Client: My target is a 2'-5' RNA ligase family protein from Microbacterium: MPEPRYGIFLRPDPTLAWAVTQITHALRAQFGLLSSAAFPPHVTIQGSLAITTSVEELEAAVDRAITARPPLLLINTGIRTPDPGIPIDVHTDERGEPNTELQRLAHAIFDAVLPLGVVGDDRLSPRTPQAFHAHLSLASHDLARRPDLYREVRDFVEGLPIVIPSRSFCDTVSLFEFHTERSWYDAWWETLTWRHLRSWTLR

The starting binder is a nanobody: QVQLVESGGGLVQPGGSLRLSCAASRSISSFLYMGWYRQAPGKERESVASHTNDGRTKYADSVKGRFTISRDNAKNTVYLQMNSLKPEDTAVYYCTTILDFDGFLSWGQGTQVTVSS

The predicted pose of the binder on its target:
């Protein structure tokens, strides 16, 4: 069993979360696409993080990073294309300008977890603010490995009678612990399980 | 953070060939997906070719039979061999990969390909 990984996620409000859930589960049922459906609906602030310290130290670092940070309004600017998966883009405002509080949150969490993280592996080390691009995945790694299916899956999603909200008020950051029986370098989604460790309310 | 650097673009006459390279700052053997995309002026960026770690390839209909994607793990480089080039292949070409389990893409800076008589 590989060592666990940690994710620090911004939680979409219930309306966006439900829309994402309906779509990811329809894709699982119709195409066997698991990689997005294996997660709770989320925007990744830090993902696949390996730590060299205790979970308690990680929780404390996140707690300090989000203290006194306000809730966020995310703007859905559409499904990002081109992309080998199907992500809902929530990175900017509707004019394409930076979402300043989102950027500040991502930066603060990066600074807090950097001393706790493993160094030298892009999939284990903390993601830099420059690499951060906020999205919610409807289909990801296993669709990317099946580019022959991309158009059919995309058409299926566009044909679903599911309204994806244009905005999401986000007031919760959550910490998750992830486990897989696979290698983190391949097919990890096939046996992915998770444990919710803690949530924080942004004020 | 993986860095991707495209090279090999240039000016070529119709019917000519170019080989694009995408050099990665880290080993590409662990990349689940490597893709080539292109963007012509005033148009949306579009998929051209892709290669997955399980050996699948995909090509846009407009380039099938003319373009070939390949990788050289020892050199940490992905290639796009472009043959029988046409003026409509004129674009900036980008390579990309997926880094972590949230599907986040990493893009290179691009290399210009110009096909004109």
């Amino acid at each position: 069993m590989p060592e666990p990984r940690y994710g620090i996620f911004l939680r979409p409000d219930p309306t966006l979360a439900w829309a994402v859930t309906q779509i990811t589960h329809a894709l699982r049922a119709q195409f066997g696409l698991l990689s997005s459906a294996a997660f709770p609906p989320h925007v990744t602030i830090q993902g696949s993080l390996a730590i060299t310290t205790s979970v308690e130290e990680l929780e404390a670092a996140v707690d300090r990073a989000i203290t006194a940070r306000p809730p966020l309004l995310l703007i859905n600017t559409g499904i990002r294309t081109p992309d080998p998966g199907i992500p809902i883009d929530v990175h900017t405002d509707e004019r394409g300008e930076p979402n300043t509080e989102l950027q500040r949150l991502a930066h603060a969490i990066f600074d807090a977890v950097l001393p706790l993280g493993v160094v030298g592996d892009d999939r284990l080390s903390p993601r830099t603010p420059q690499a951060f691009h906020a999205h919610l995945s409807l289909a990801s790694h296993d669709l990317a490995r099946r580019p022959d299916l991309y158009r059919e899956v995309r058409d299926f999603v566009e044909g679903l009678p599911i309204v994806i909200p244009s905005r999401s008020f986000c007031d919760t950051v959550s910490l998750f612990e992830f486990h897989t029986e696979r290698s983190w370098y391949d097919a990890w989604w096939e046996t992915l399980t998770w444990r919710h460790l803690r949530s924080w309310t942004l004020r | 953070q993986v860095q991707l650097v495209e090279s090999g673009g240039g000016l070529v006459q119709p019917g000519g060939s170019l080989r694009l390279s995408c050099a990665a700052s880290r080993s590409i053997s662990s990349f689940l997906y490597m893709g080539w995309y292109r963007q012509a002026p005033g148009k949306e960026r579009e998929s051209v070719a892709s290669h997955t770690n399980d050996g699948r390839t995909k090509y846009a209909d407009s380039v099938k039979g003319r373009f070939t994607i390949s990788r050289d793990n020892a050199k940490n480089t992905v290639y796009l061999q472009m043959n029988s080039l046409k003026p409509e292949d004129t674009a900036v070409y980008y390579c990309t990969t997926i880094l972590d389990f949230d599907g986040f893409l990493s893009w290179g800076q691009g290399t210009q390909v110009t096909v004109s008589s």

Where does it sit?

Consultant: Its CDR3 reaches between the target's Pro84 loop, His141 and Trp188, while CDR2 meets target Arg145 and Pro147. Numbering is sequential along each chain, with no antibody scheme. All structures and binding outcomes here are computed, not measured.

Client: Binder Lys58 rests against target Pro147. If we change Lys58 to Tyr, do we lose affinity?

Consultant: No, we gain predicted affinity. The ring touches target Asp148 as well as Pro147, probably offering a broader packing surface. This mutant becomes the parent sequence, the best so far and the basis for further edits.

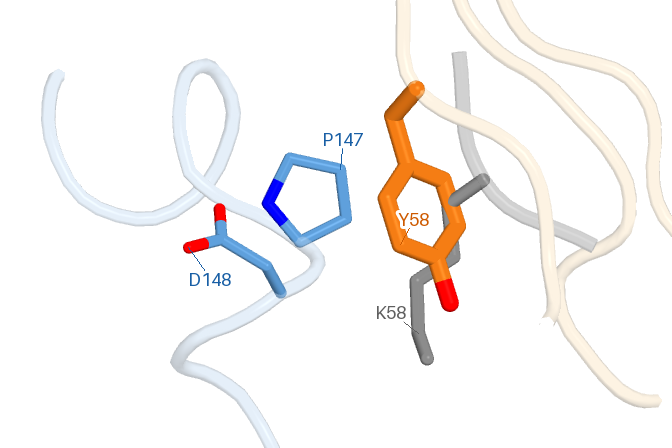
Lys58 to Tyr beside target Pro147 and Asp148, with the old side chain gray, the new orange and target residues blue. Each close-up shows one of several predicted models, with close polar atoms joined by dashes; the discussion ignores those that don't recur across predictions.

Client: Binder Gly103 only grazes target His141. Does Gly103 to Phe reduce affinity?

Consultant: No, modelled affinity increases. The ring lies against target Pro84, Gly85, Ser140, His141 and Ala144, apparently filling space that glycine leaves empty. The edit is kept.

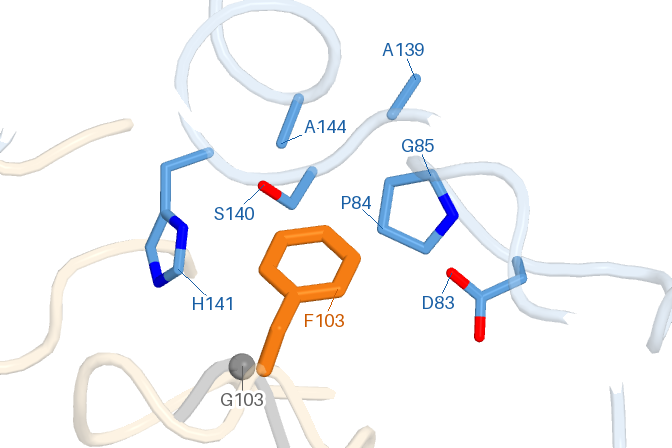
Gly103 to Phe among target Pro84, Ser140 and His141.

Client: Binder Phe101 contacts target Phe39, Gly47, Ser48, Phe178, Trp184 and Trp188. Binder Phe103 sits between target Pro84 and His141, and binder Leu105 touches target Asp83 and Pro84. True or false: combining Phe101 to Asn, Phe103 to Thr and Leu105 to Tyr strengthens binding.

Consultant: False; predicted binding weakens, so the parent sequence stands. Asn101 and Thr103 hydrogen-bond to the target's Arg123 backbone and His135, respectively, and Tyr105 adds target Ala144. These may not repay the lost aromatic packing, though no edit is isolated.

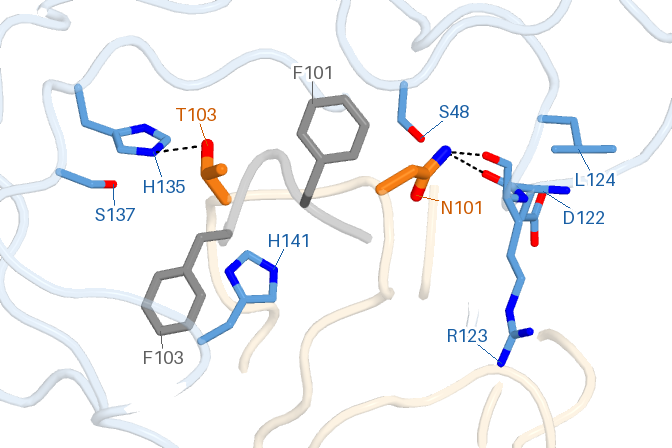
Phe101 to Asn and Phe103 to Thr near target Ser48, Arg123 and His135.

Client: Binder Ser30 touches target Arg123, and binder Phe104 skims target Ala131 and His133. If we change Ser30 to Lys and Phe104 to Glu, do we lose affinity?

Consultant: No, the prediction is a gain, and both edits stay. Lys30 keeps a backbone hydrogen bond to target Arg123 and reaches Tyr185, while Glu104 lies against target His133. Replacing a poorly packed hydrophobic ring may help, but either edit could be responsible.

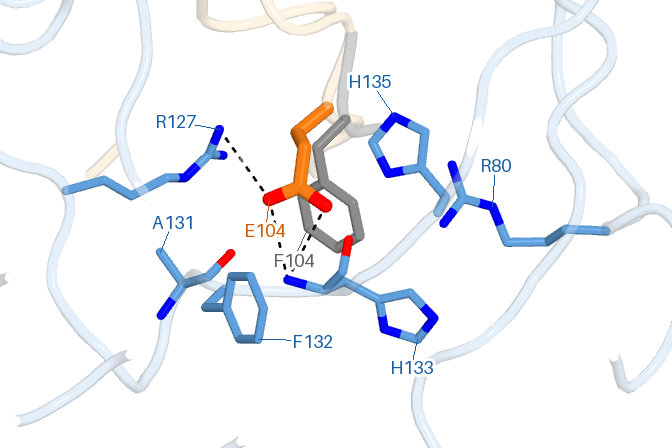
Phe104 to Glu near target Arg127, Ala131 and His133.

Client: Binder Asp100 forms a salt bridge with target Arg127, and binder Phe103 still lies between target Pro84 and His141. Does Asp100 to Thr with Phe103 to Tyr reduce affinity?

Consultant: No, computed affinity rises, and both join the parent sequence. Thr100 touches target Tyr185 and makes backbone hydrogen bonds to target His141 and Trp188. Tyr103 hydrogen-bonds to the target's Asp83 and Gly85 backbone, plausibly anchoring the ring through its hydroxyl.

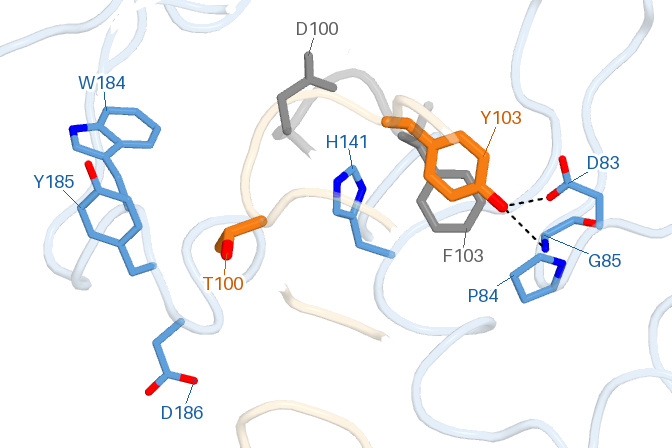
Asp100 to Thr and Phe103 to Tyr near target Asp83, Gly85 and Tyr185.

Client: Binder Thr52 contacts target Arg145, while binder Tyr103 and Leu105 both meet the target's Asp83 loop. True or false: combining Thr52 to Tyr, Tyr103 to Phe and Leu105 to Phe strengthens binding.

Consultant: False; predicted binding is far weaker, and none is kept. Tyr52 bonds to the target's Ala144 backbone and Phe105 keeps leucine's partners, but position 103 loses its hydrogen bonds. Binder Tyr33 and Tyr37 also lose contacts, so the added bulk may disturb the fit.

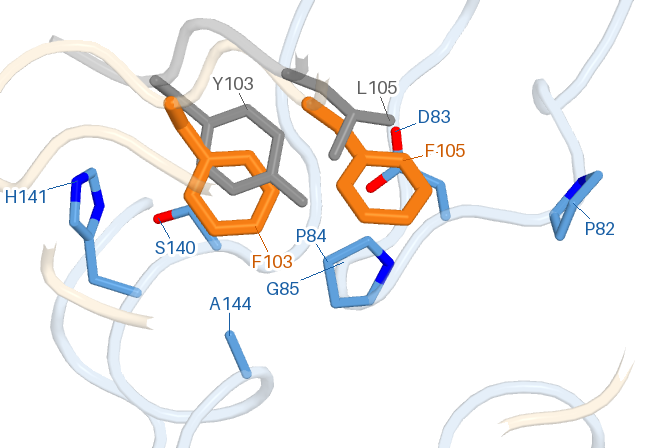
Tyr103 to Phe and Leu105 to Phe near target Asp83, Pro84 and His141.

Client: Binder Thr52, Ile98 and Thr100 touch target Arg145, Pro84 and Tyr185, respectively. If we change Thr52 to Tyr, Ile98 to Phe and Thr100 to Ser, do we lose affinity?

Consultant: Yes, predicted affinity falls, so the parent sequence stays. Tyr52 again bonds to target Ala144, Phe98 trades target Pro84 for His141 and Ala144, and Ser100 loses target Tyr185 and Trp188. Binder Leu32 changes partners too, suggesting disrupted packing, without singling out an edit.

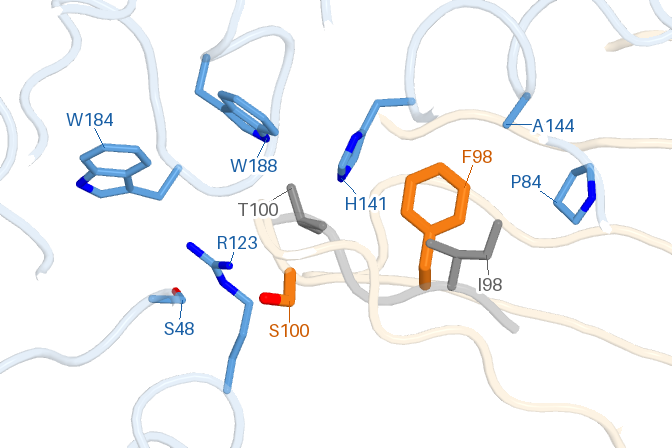
Ile98 to Phe and Thr100 to Ser near target Pro84, His141 and Trp188.

Client: Binder Tyr103 hydrogen-bonds to target Asp83 and Gly85. Does Tyr103 to Phe alone reduce affinity?

Consultant: Yes, modelled affinity decreases. Phenylalanine occupies much the same space without those bonds, which suggests that the hydroxyl itself contributes. Tyrosine stays.

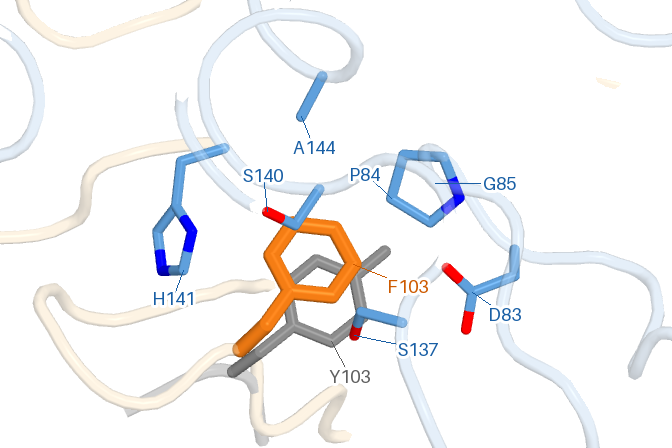
Tyr103 to Phe near target Asp83, Gly85 and His141.

Client: Binder Thr52 leans on target Arg145. True or false: Thr52 to Tyr alone strengthens binding.

Consultant: False; computed binding gets weaker. Tyr52 gains a hydrogen bond to the target's Ala144 backbone, but binder Tyr33 and Asp54 lose their packing against target Ala144 and Arg145, respectively. The ring probably crowds its neighbours, and threonine stays.

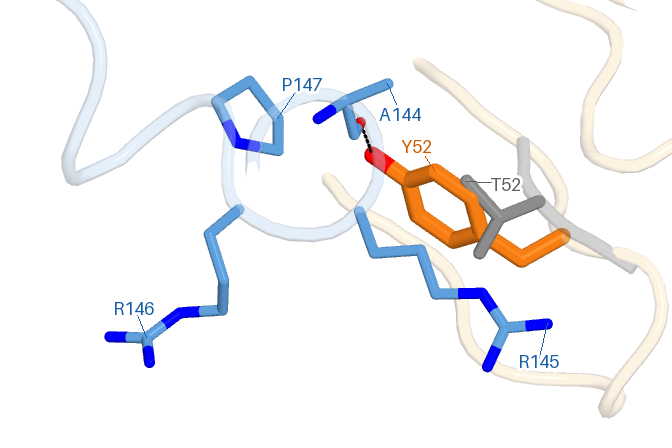
Thr52 to Tyr beside target Ala144 and Arg145.

Client: Binder Tyr33 touches target Pro84 and Ala144, and binder Asn53 hydrogen-bonds to the target's Arg145 and Tyr185 backbone. If we change Tyr33 to Trp and Asn53 to Thr, do we lose affinity?

Consultant: Yes, affinity is predicted to fall, and neither is kept. Trp33 adds a bond to the target's Ala144 backbone, but Thr53 no longer bonds to target Arg145. A looser hold on that arginine may be the cost, though the larger ring could also matter.

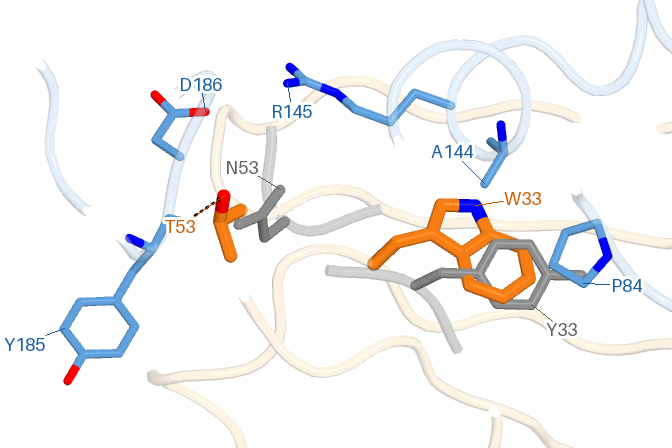
Tyr33 to Trp and Asn53 to Thr near target Ala144, Arg145 and Tyr185.

Client: Binder Lys30 lies against target Tyr185. Does Lys30 to Phe reduce affinity?

Consultant: No, predicted affinity seems steady. The ring keeps that contact and adds target Asp121 without evident benefit, suggesting a tolerant position. The parent sequence is unchanged.

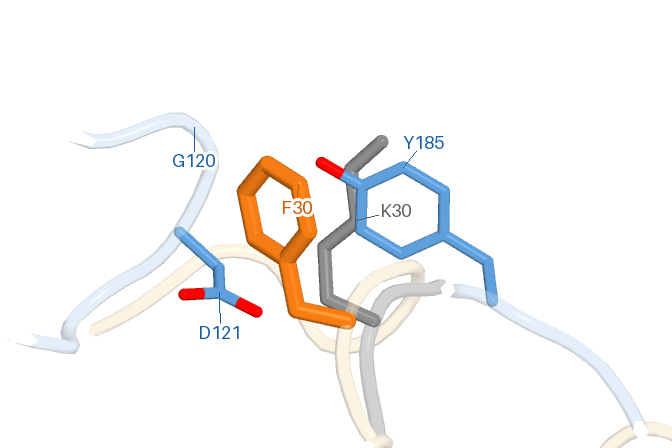
Lys30 to Phe near target Asp121 and Tyr185.

Client: Binder Tyr33 spans target Pro84 and Ala144, and binder Asp54 forms a salt bridge with target Arg145. True or false: Tyr33 to Arg with Asp54 to Tyr strengthens binding.

Consultant: False; modelled binding weakens, and the mutant is dropped. Arg33 bonds to the target's Ala144 backbone, and Tyr54 to target Asp186. Losing both the salt bridge and the ring against target Pro84 may outweigh those gains.

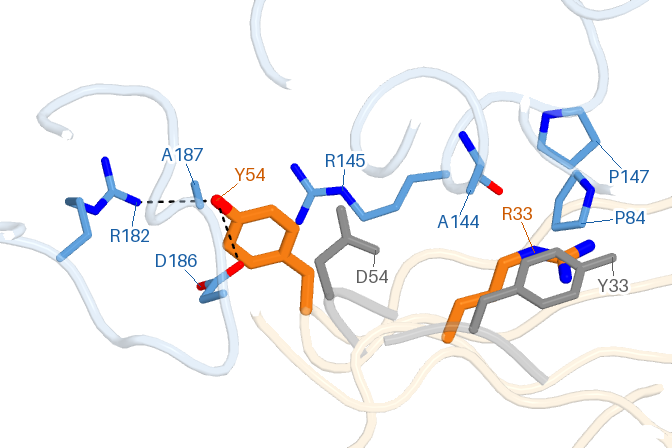
Tyr33 to Arg and Asp54 to Tyr near target Ala144, Arg145 and Asp186.

Client: Binder Lys30 touches target Tyr185, binder Tyr58 covers target Pro147 and Asp148, and binder Phe101 sits among the target's aromatics. If we change Lys30 to Leu, Tyr58 to Trp and Phe101 to Thr, do we lose affinity?

Consultant: No, we gain predicted affinity, making this the parent sequence. Leu30 meets target Asp122, Trp58 keeps tyrosine's partners, and Thr101 retains only target Trp184. The contacts don't explain a gain despite so much lost packing, and no single edit can take the credit.

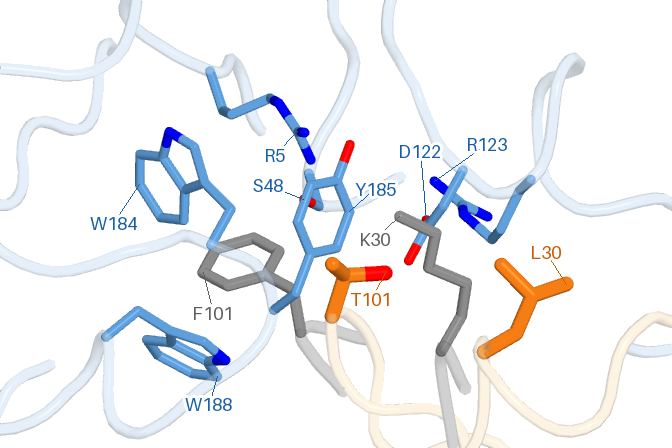
Lys30 to Leu and Phe101 to Thr near target Asp122, Trp184 and Tyr185.

Client: Binder Tyr33 still contacts target Pro84 and Ala144. Does Tyr33 to Phe reduce affinity?

Consultant: No, computed affinity is about level. Both contacts persist, so the hydroxyl looks dispensable, although binder Asn53 loses its bond to target Tyr185 and binder Asp54 its salt bridge. The parent sequence keeps tyrosine.

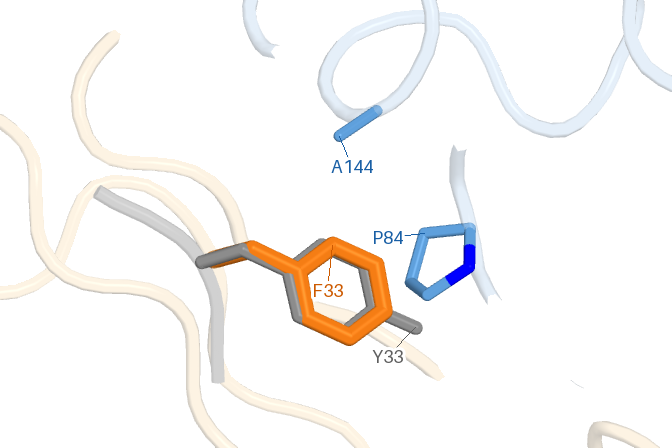
Tyr33 to Phe beside target Pro84 and Ala144.

Client: Binder Leu105 rests on target Asp83 and Pro84. True or false: Leu105 to Asp strengthens binding.

Consultant: False; predicted binding gets weaker. Asp105 forms a salt bridge with target Arg80, but gives up the packing and sits near the negative target Asp83. Those costs probably outweigh the bridge, and leucine stays.

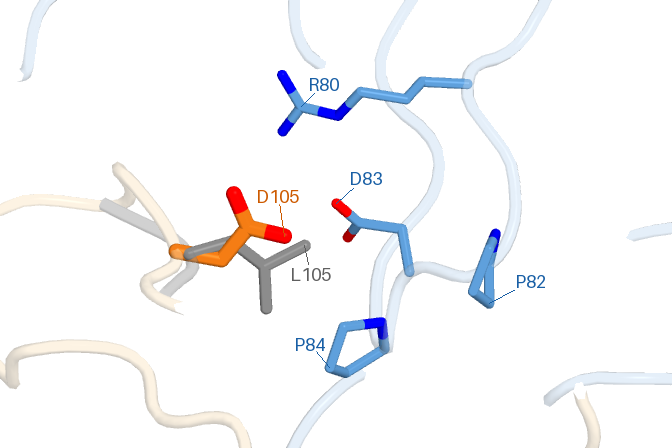
Leu105 to Asp near target Arg80, Asp83 and Pro84.

Client: Which design comes out best?

Consultant: The one carrying Ser30 to Leu, Lys58 to Trp, Asp100 to Thr, Phe101 to Thr, Gly103 to Tyr and Phe104 to Glu. It has a confidently modelled interface and far better predicted binding than the start: QVQLVESGGGLVQPGGSLRLSCAASRSISLFLYMGWYRQAPGKERESVASHTNDGRTWYADSVKGRFTISRDNAKNTVYLQMNSLKPEDTAVYYCTTILTTDYELSWGQGTQVTVSS

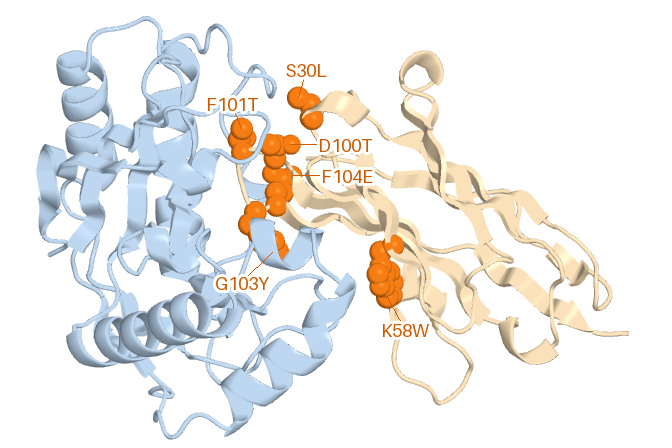
The final complex, with the target pale blue, the binder pale orange and side chains that differ from the start as orange spheres.

Client: What does this target want from a binder?

Consultant: The predictions most clearly favor tyrosine at binder position 103, packing against target His141 and bonding to Asp83 and Gly85, and an aromatic at binder 58 over target Pro147 and Asp148. Binder Thr100, Thr101 and Glu104 are supported only in combinations. Position 30 seems tolerant, and 33 accepts tyrosine or phenylalanine.

They also favor keeping the binder's compact, polar Thr52, Asn53 and Asp54 around target Arg145, and its aliphatic Ile98 and Leu105 against target Pro84, though of these only 52 and 105 are tested alone. They disfavor a bulky ring at 52 and a negative charge at 105, where a new polar bond comes at the expense of existing packing.